# Redesigning a nanobody against a helix-turn-helix protein

The target is a helix-turn-helix domain-containing protein from Actinomycetes.

Target sequence: MTRDELLSLPVTVDVETAGRAFGVGRTVAYRMVRDGEFPVPVLRVGNKYRVSSAELRRVLGVPSDAG

Starting nanobody, numbered sequentially along the chain: QVQLVESGGGVVQPGRSLRLSCAASGFTSSGGFEGWYRQAPGKQRELVAYIFEYVPMIRYADSVKGRFTISRDNSKNTMYLQMNSLKPEDTAVYYCARISNNNTYEFYWGQGTQVTVSS

Backbone model:
Amino acid sequence: MTRDELLSLPVTVDVETAGRAFGVGRTVAYRMVRDGEFPVPVLRVGNKYRVSSAELRRVLGVPSDAG
Amino acid sequence: QVQLVESGGGVVQPGRSLRLSCAASGFTSSGGFEGWYRQAPGKQRELVAYIFEYVPMIRYADSVKGRFTISRDNSKNTMYLQMNSLKPEDTAVYYCARISNNNTYEFYWGQGTQVTVSS
């Protein structure tokens, strides 16, 4: 995932998209979530997992618009 | 009780090398995110390199690719940053960080170690 793509993400994204930000594929990303190994908070909304794009940018060192 | 302790910073001439260490204690070995960040005067803190232990995977900032190498010794719970071909632009305080995975996702930071690259 490019820096521009990361800056353009919606407020929340699914696990596959969050995984791409860290360079992992869908299967590995879901396994990381299931096993508690994902490096940012994962919200469980019903049967869906959601990840804050702001948390992805914070960890990956890509400042939000303020920086 | 969680602790990160950095060492290995110093003053060196351009083109020389330094190796930073980050000893961790009090963490569970669950394959979290570990990384090196740096902050130069007047700049925002930036990610330099990171390890995803679970995958495993290693990533670098473009400005350091080919010059810096991140590694980890699991038996010592210690992360390293080998910095070769140092440039004046690498001058910064270097911080190691770890995200506590599972329930808290807190960033834990070391105290920082100064790296100064100057003639």

All structures and outcomes here come from computation, not from measurement.

## Mutant 1: G31Y+Y54P

The binder's Gly31, in CDR1, only brushes target Glu37. Its Tyr54, in CDR2, hydrogen-bonds to target Arg31 and Asp35 and lies against Met32 and Glu37. G31Y+Y54P is predicted to leave the nanobody a weaker binder. No reliable pose emerges. Proline removes the ring and hydroxyl behind those contacts, a plausible cost, though the added bulk at position 31 could also contribute.

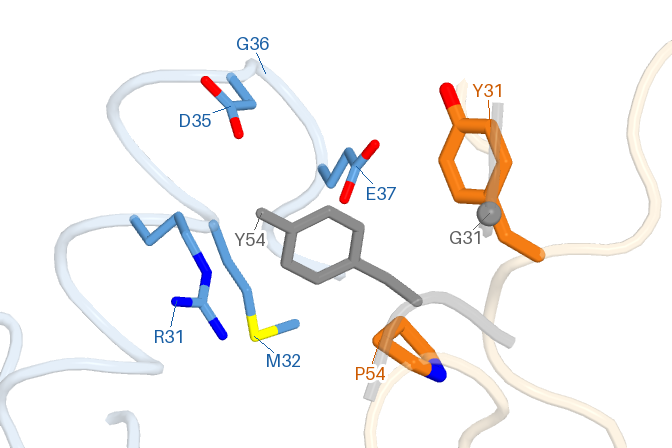
G31Y+Y54P near target Arg31, Met32, Asp35 and Glu37, with old side chains gray, new ones orange and target residues blue. Only one of the repeated predictions is pictured each time, with dashes for its possible hydrogen bonds; some don't hold up in repeat predictions, and the text doesn't count them.

## Mutant 2: S30Q+M57Q

Ser30 in CDR1 has no lasting contact, while Met57 in CDR2 covers target Phe22, Gly23 and Val24. Next to the current lead, still the starting design, S30Q+M57Q is predicted to bind about equally well and is not kept. The binder's Gln57 retains only the contact with target Val24, so this site seems to tolerate a polar chain of similar length.

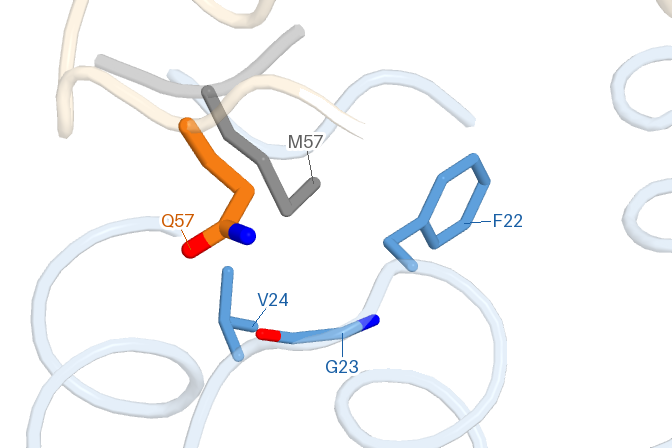
M57Q beside target Phe22, Gly23 and Val24.

## Mutant 3: F33I+F52T

Phe33 in CDR1 and Phe52 in CDR2 both meet target Phe22 and Pro39, the former also reaching Val59 and the latter Met32. The modelled F33I+F52T complex holds together less tightly than the current lead's. Its geometry is uncertain. Shrinking both side chains probably leaves this hydrophobic patch underfilled, but their effects cannot be separated.

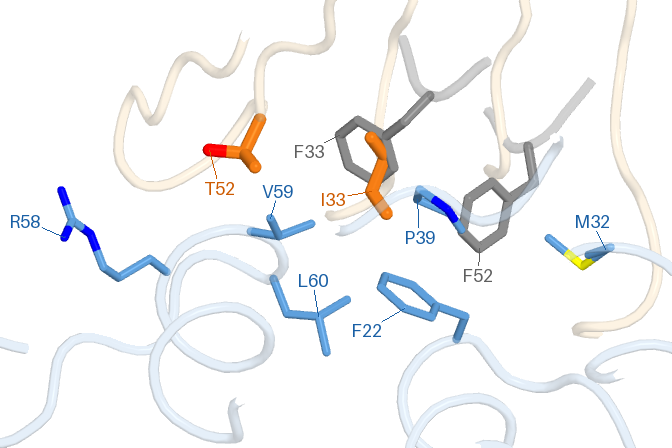
F33I+F52T among target Phe22, Met32, Pro39 and Val59.

## Mutant 4: N101D

Asn101 in CDR3 hydrogen-bonds to target Glu37. Grafting N101D onto the current lead loosens its predicted grip. There is no dependable pose to inspect, but aspartate would bring a negative charge close to that glutamate, making repulsion a reasonable explanation.

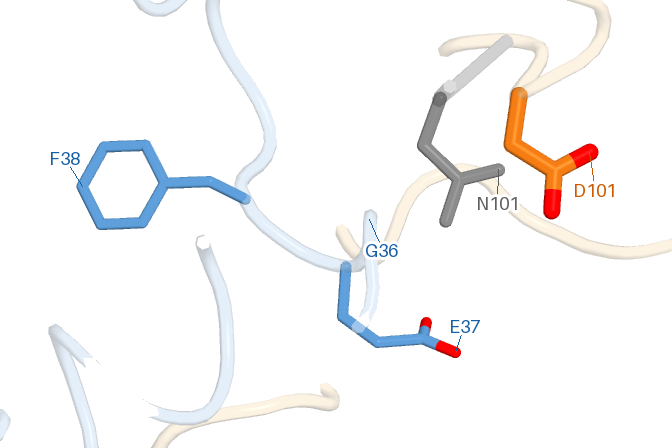
N101D laid onto the earlier pose, beside target Gly36, Glu37 and Phe38.

## Mutant 5: I99V

Ile99 in CDR3 rests on target Val59. I99V leaves the nanobody with weaker computed binding, and its placement on the target becomes unclear. Valine is just a methyl group smaller, which suggests that this hydrophobic contact needs the full reach of isoleucine.

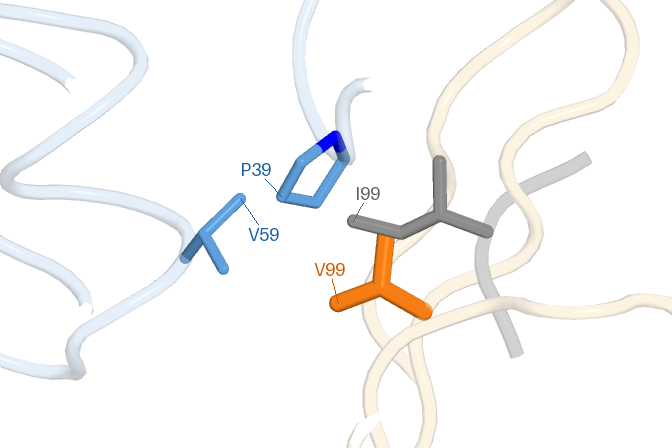
I99V near target Pro39 and Val59.

## Mutant 6: F107R

Phe107 in CDR3 lies against target Arg58 and Val59. Compared with the current lead, F107R is expected to bind worse. The complex does not settle into a convincing arrangement. Arginine removes an aromatic surface and would put a positive charge beside target Arg58, and either could hurt.

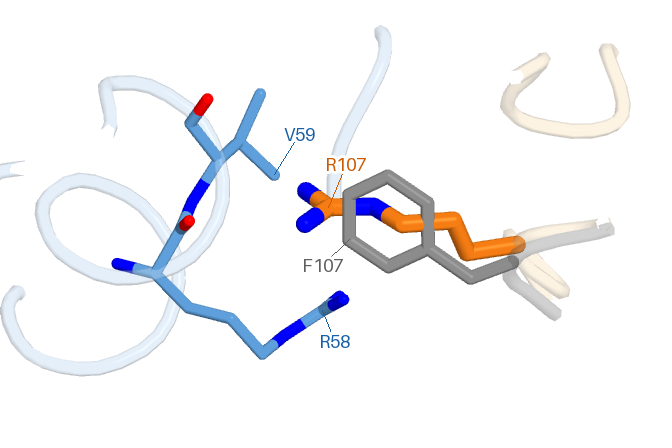
F107R superimposed on the earlier pose, with target Arg58 and Val59.

## Mutant 7: N101K+Y105V

In CDR3, Asn101 bonds to target Glu37, and Tyr105 spans target Pro39, Val40 and Pro41. The N101K+Y105V complex is predicted to be looser than the current lead's, with no trustworthy pose. Lysine might seem a natural partner for glutamate, but any benefit could be masked by valine failing to cover the proline-rich stretch. The pair does not tell us which change is responsible.

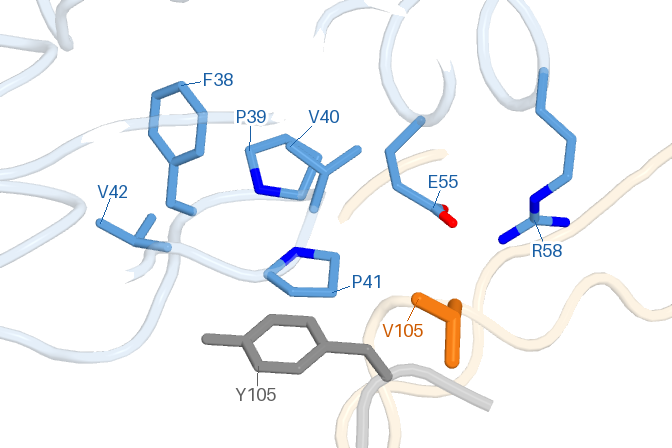
Y105V near target Pro39, Val40, Pro41 and Arg58.

## Mutant 8: T104G

Thr104 in CDR3 makes no persistent contact with the target. Introducing T104G improves the predicted grip, and this mutant becomes the current lead. The glycine makes no steady contact either. However, the backbone of binder Tyr105 now hydrogen-bonds to target Arg58, and binder Val55 reaches target Val28, while binder Asn101 loses its bond to target Glu37. Glycine's backbone freedom may let the loop seat itself more comfortably.

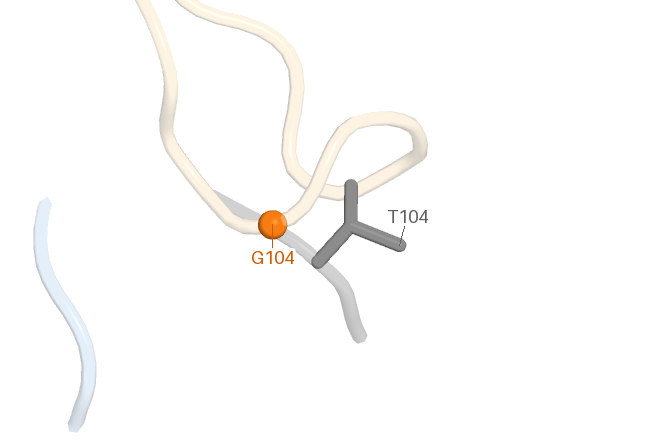
T104G, with no target residue close enough to draw.

## Mutant 9: G31P+F52L

Gly31 in CDR1 now has no stable contact, and Phe52 in CDR2 touches target Phe22, Met32 and Pro39. G31P+F52L is predicted to make the nanobody a stronger binder, and both changes carry forward. Binder Leu52 keeps only target Pro39, and the backbone bond from binder Tyr105 to target Arg58 disappears, so the contacts do not explain the gain. Proline might preorganize CDR1, or leucine might fit with less strain.

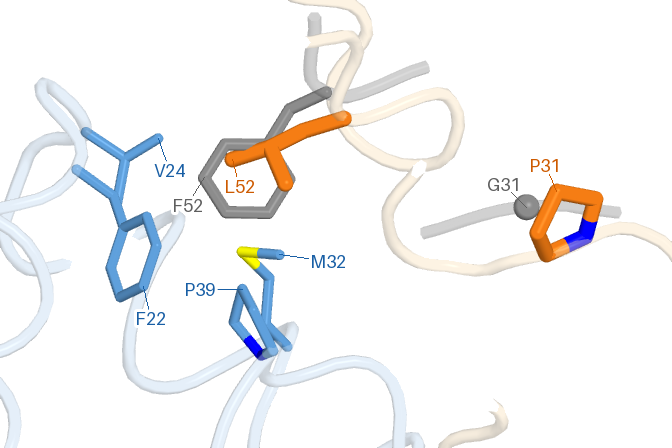
G31P+F52L with target Phe22, Val24, Met32 and Pro39.

## Mutant 10: N101M

Asn101 in CDR3 now just skims the target loop from Gly36 to Pro39. Beside the current lead, N101M is modelled as binding worse. The nanobody adopts a different pose, with the methionine against target Val62. A longer, nonpolar side chain may be poorly accommodated at the original site.

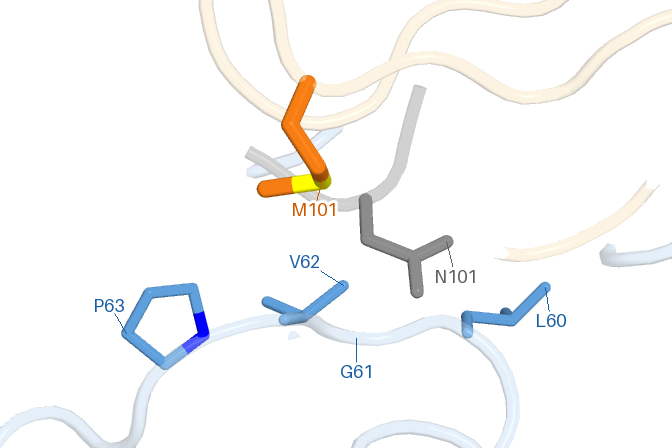
N101M near target Leu60, Gly61, Val62 and Pro63, with the old binder laid onto the new pose.

## Mutant 11: Y50W

Tyr50 in CDR2 hydrogen-bonds to the backbone of target Phe22 and nestles against Phe22 and Leu60. The Y50W complex is computed to be less tight than the current lead's. Tryptophan keeps the hydrogen bond but loses the packing, and binder Val55 slips off target Val24. The larger ring apparently fits this spot less well.

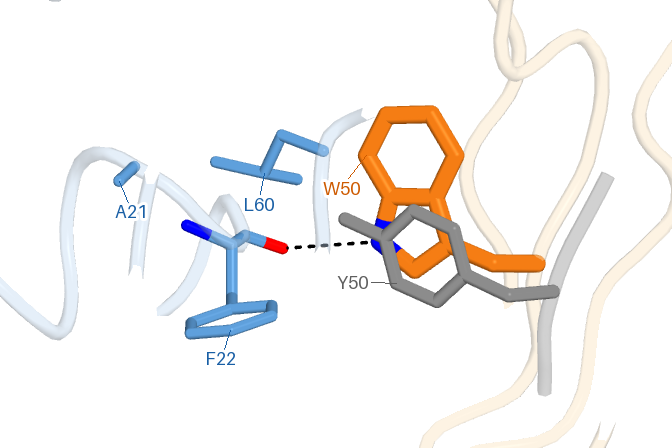
Y50W beside target Ala21, Phe22 and Leu60.

## Mutant 12: L52V

Leu52 in CDR2 sits on target Pro39. Putting L52V into the current lead greatly loosens its predicted grip, and no credible pose remains. Valine is shorter and branches next to the backbone, so it may fail to reach the proline. The similarly shaped threonine in mutant 3 fits that reading.

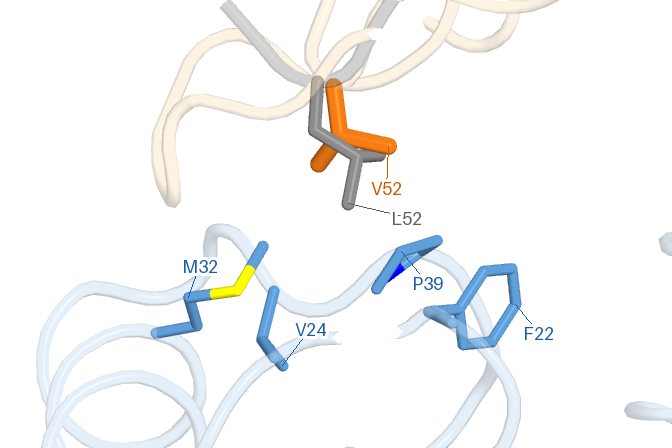
L52V laid onto the earlier pose, among target Phe22, Val24, Met32 and Pro39.

## Mutant 13: N103S

Asn103 in CDR3 has no regular partner on the target. N103S leaves the nanobody about as good a binder in the prediction, and the current lead stands. Serine finds no partner either, consistent with a position that contributes little to the interface.

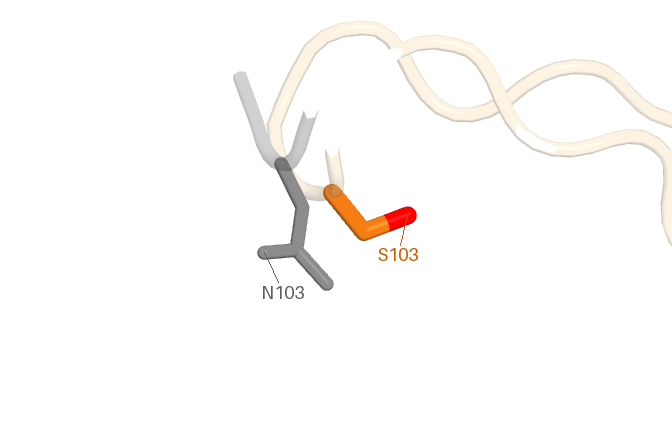
N103S, with no target residue near enough to show.

## Mutant 14: Y50G

Tyr50 in CDR2 still contacts target Phe22 and Leu60 and bonds to the Phe22 backbone. Relative to the current lead, Y50G is predicted to bind worse. Glycine loses these contacts, and binder Val55 leaves target Val24 and Met32. Binder Arg59 shifts its hydrogen bond from the target backbone at Gly23 to Ala21 and leans on Leu60, while binder Tyr105 regains its backbone bond to target Arg58. These adjustments seem insufficient to replace the ring.

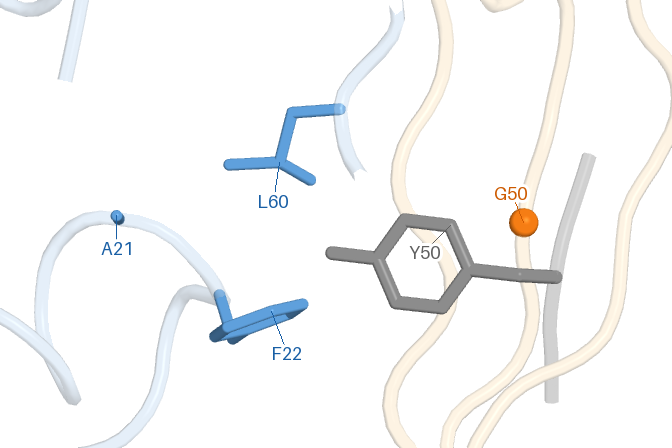
Y50G beside target Ala21, Phe22 and Leu60.

## Mutant 15: G32Y

Gly32 in CDR1 merely grazes target Glu37. The G32Y complex is predicted to be tighter than the current lead's, and the change is kept. The tyrosine lies against target Glu37 and Pro39. Binder Tyr105 gains a hydrogen bond to the target backbone at Phe38, while binder Arg59 loses its bond to target Gly23. A side chain here probably fills space that glycine leaves empty.

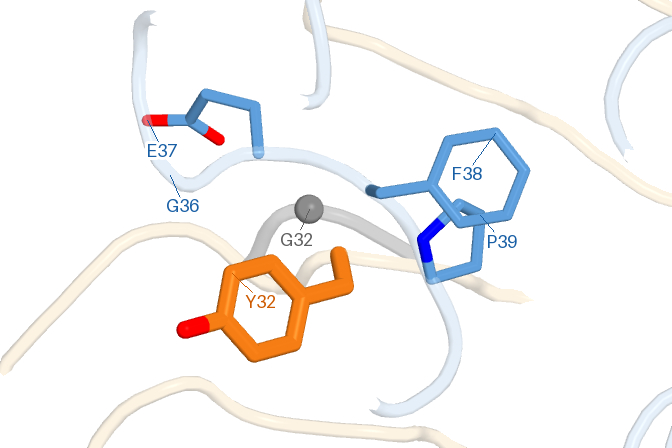
G32Y alongside target Gly36, Glu37, Phe38 and Pro39.

## Mutant 16: Y50W+V55Y

In CDR2, Tyr50 engages target Phe22 and Leu60, and Val55 tucks against target Val24, Val28 and Met32. Y50W+V55Y is predicted to leave the nanobody a far weaker binder. Tryptophan keeps its bond and packing with target Phe22 but loses Leu60. The new tyrosine trades valine's hydrophobic contacts for a hydrogen bond to target Arg31, and binder Arg59 bonds to the target's Gly23 backbone again. Y50W alone hurts an earlier lead, and an oversized residue at position 55 probably adds to the cost.

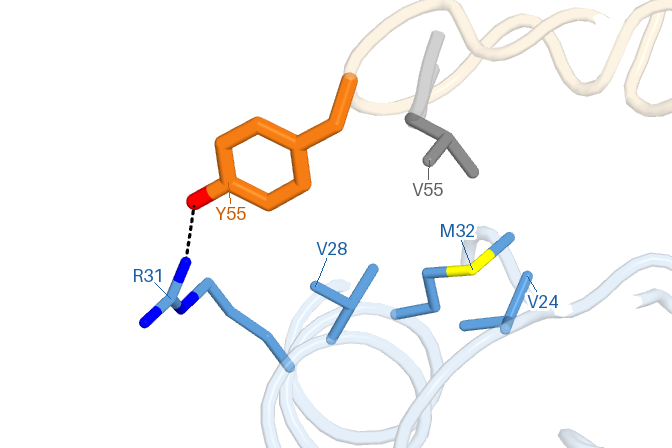
V55Y among target Val24, Val28, Arg31 and Met32.

## Mutant 17: Y32T

Tyr32 in CDR1 rests against target Glu37 and Pro39. Next to the current lead, Y32T is predicted to bind better, and it takes over. Threonine keeps only the Glu37 contact. Binder Phe33 now meets target Pro39, and binder Asn101 hydrogen-bonds to the target's Gly36 backbone, although binder Tyr105 loses its bond to target Phe38. Tyrosine improves on glycine, but a compact side chain may fill the gap while leaving its neighbors more room.

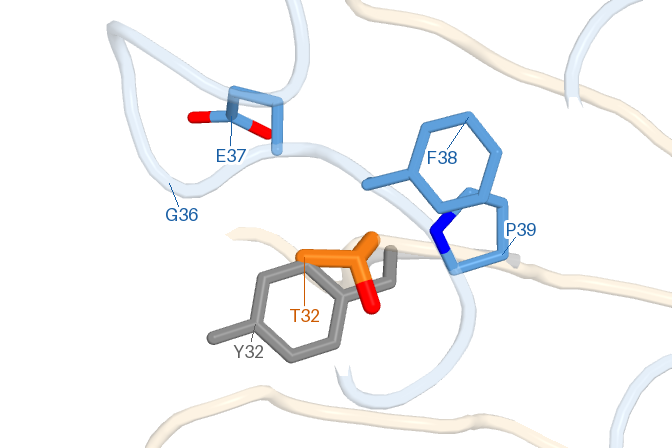
Y32T alongside target Gly36, Glu37, Phe38 and Pro39.

## Mutant 18: Y54N+N101S

Tyr54 in CDR2 contacts target Arg31, Met32, Asp35 and Glu37, with a hydrogen bond to Asp35. Asn101 in CDR3 bonds to the target's Gly36 backbone. Grafting Y54N+N101S onto the current lead weakens its modelled grip. The pose changes, leaving the new asparagine in faint contact with target Arg58 through Gly61 and the serine just reaching Gly61. The shorter side chains may no longer anchor the original site, though neither can be singled out.

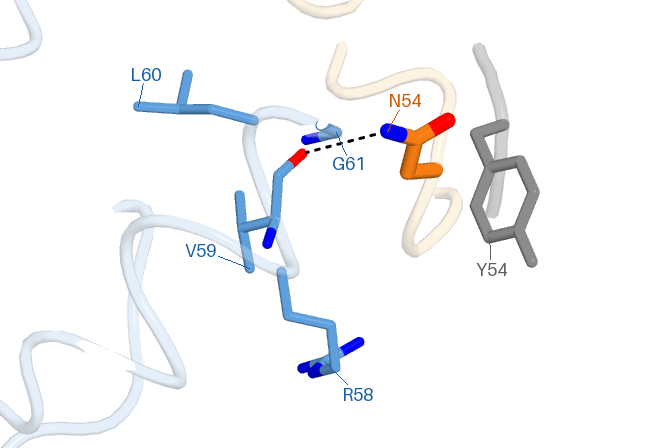
Y54N near target Arg58, Val59, Leu60 and Gly61, with the old binder laid onto the new pose.

## What the predictions favor

The best design is mutant 17, which carries G31P+G32T+F52L+T104G relative to the start. It is predicted to bind far better than the starting nanobody, and its interface is modelled with confidence.

Final sequence: QVQLVESGGGVVQPGRSLRLSCAASGFTSSPTFEGWYRQAPGKQRELVAYILEYVPMIRYADSVKGRFTISRDNSKNTMYLQMNSLKPEDTAVYYCARISNNNGYEFYWGQGTQVTVSS

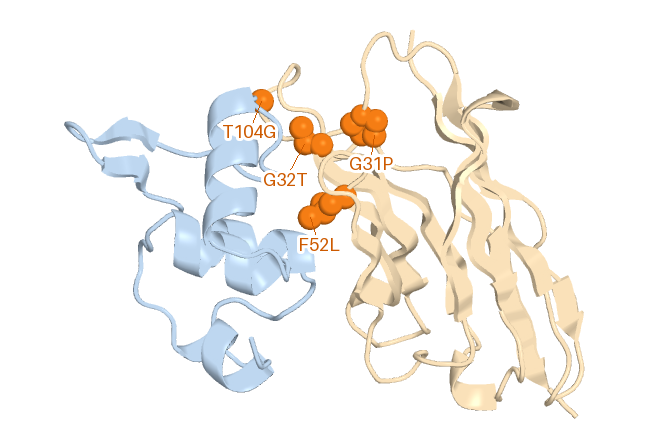
The final complex, with the target pale blue, the binder pale orange and side chains that differ from the start as orange spheres.

The predictions favor closely fitted hydrophobic side chains over the target's Phe22, Pro39, Val59 and Leu60. The binder supplies Phe33, Leu47, Tyr50, Leu52, Ile99 and Phe107, with Val55 on the neighboring patch of target Val24, Val28 and Met32. Binder Tyr50, Tyr54 and Tyr105 combine aromatic packing with hydrogen bonds, while Asn101 and framework Tyr37 bond to the target backbone. Threonine is the preferred residue of those tried at binder position 32, and glycine at 104 helps without a direct contact. Proline at 31 and leucine at 52 are supported as an improvement only together.

Binder positions 30, 57 and 103 tolerate the polar replacements tried. The predictions argue against shortening binder Leu52 or Ile99 to valine, replacing Tyr50 with tryptophan or glycine, putting arginine at 107, or putting aspartate or methionine at 101. Paired changes also suggest, less directly, keeping the rings at 33, 54 and 105 and avoiding bulk at 55.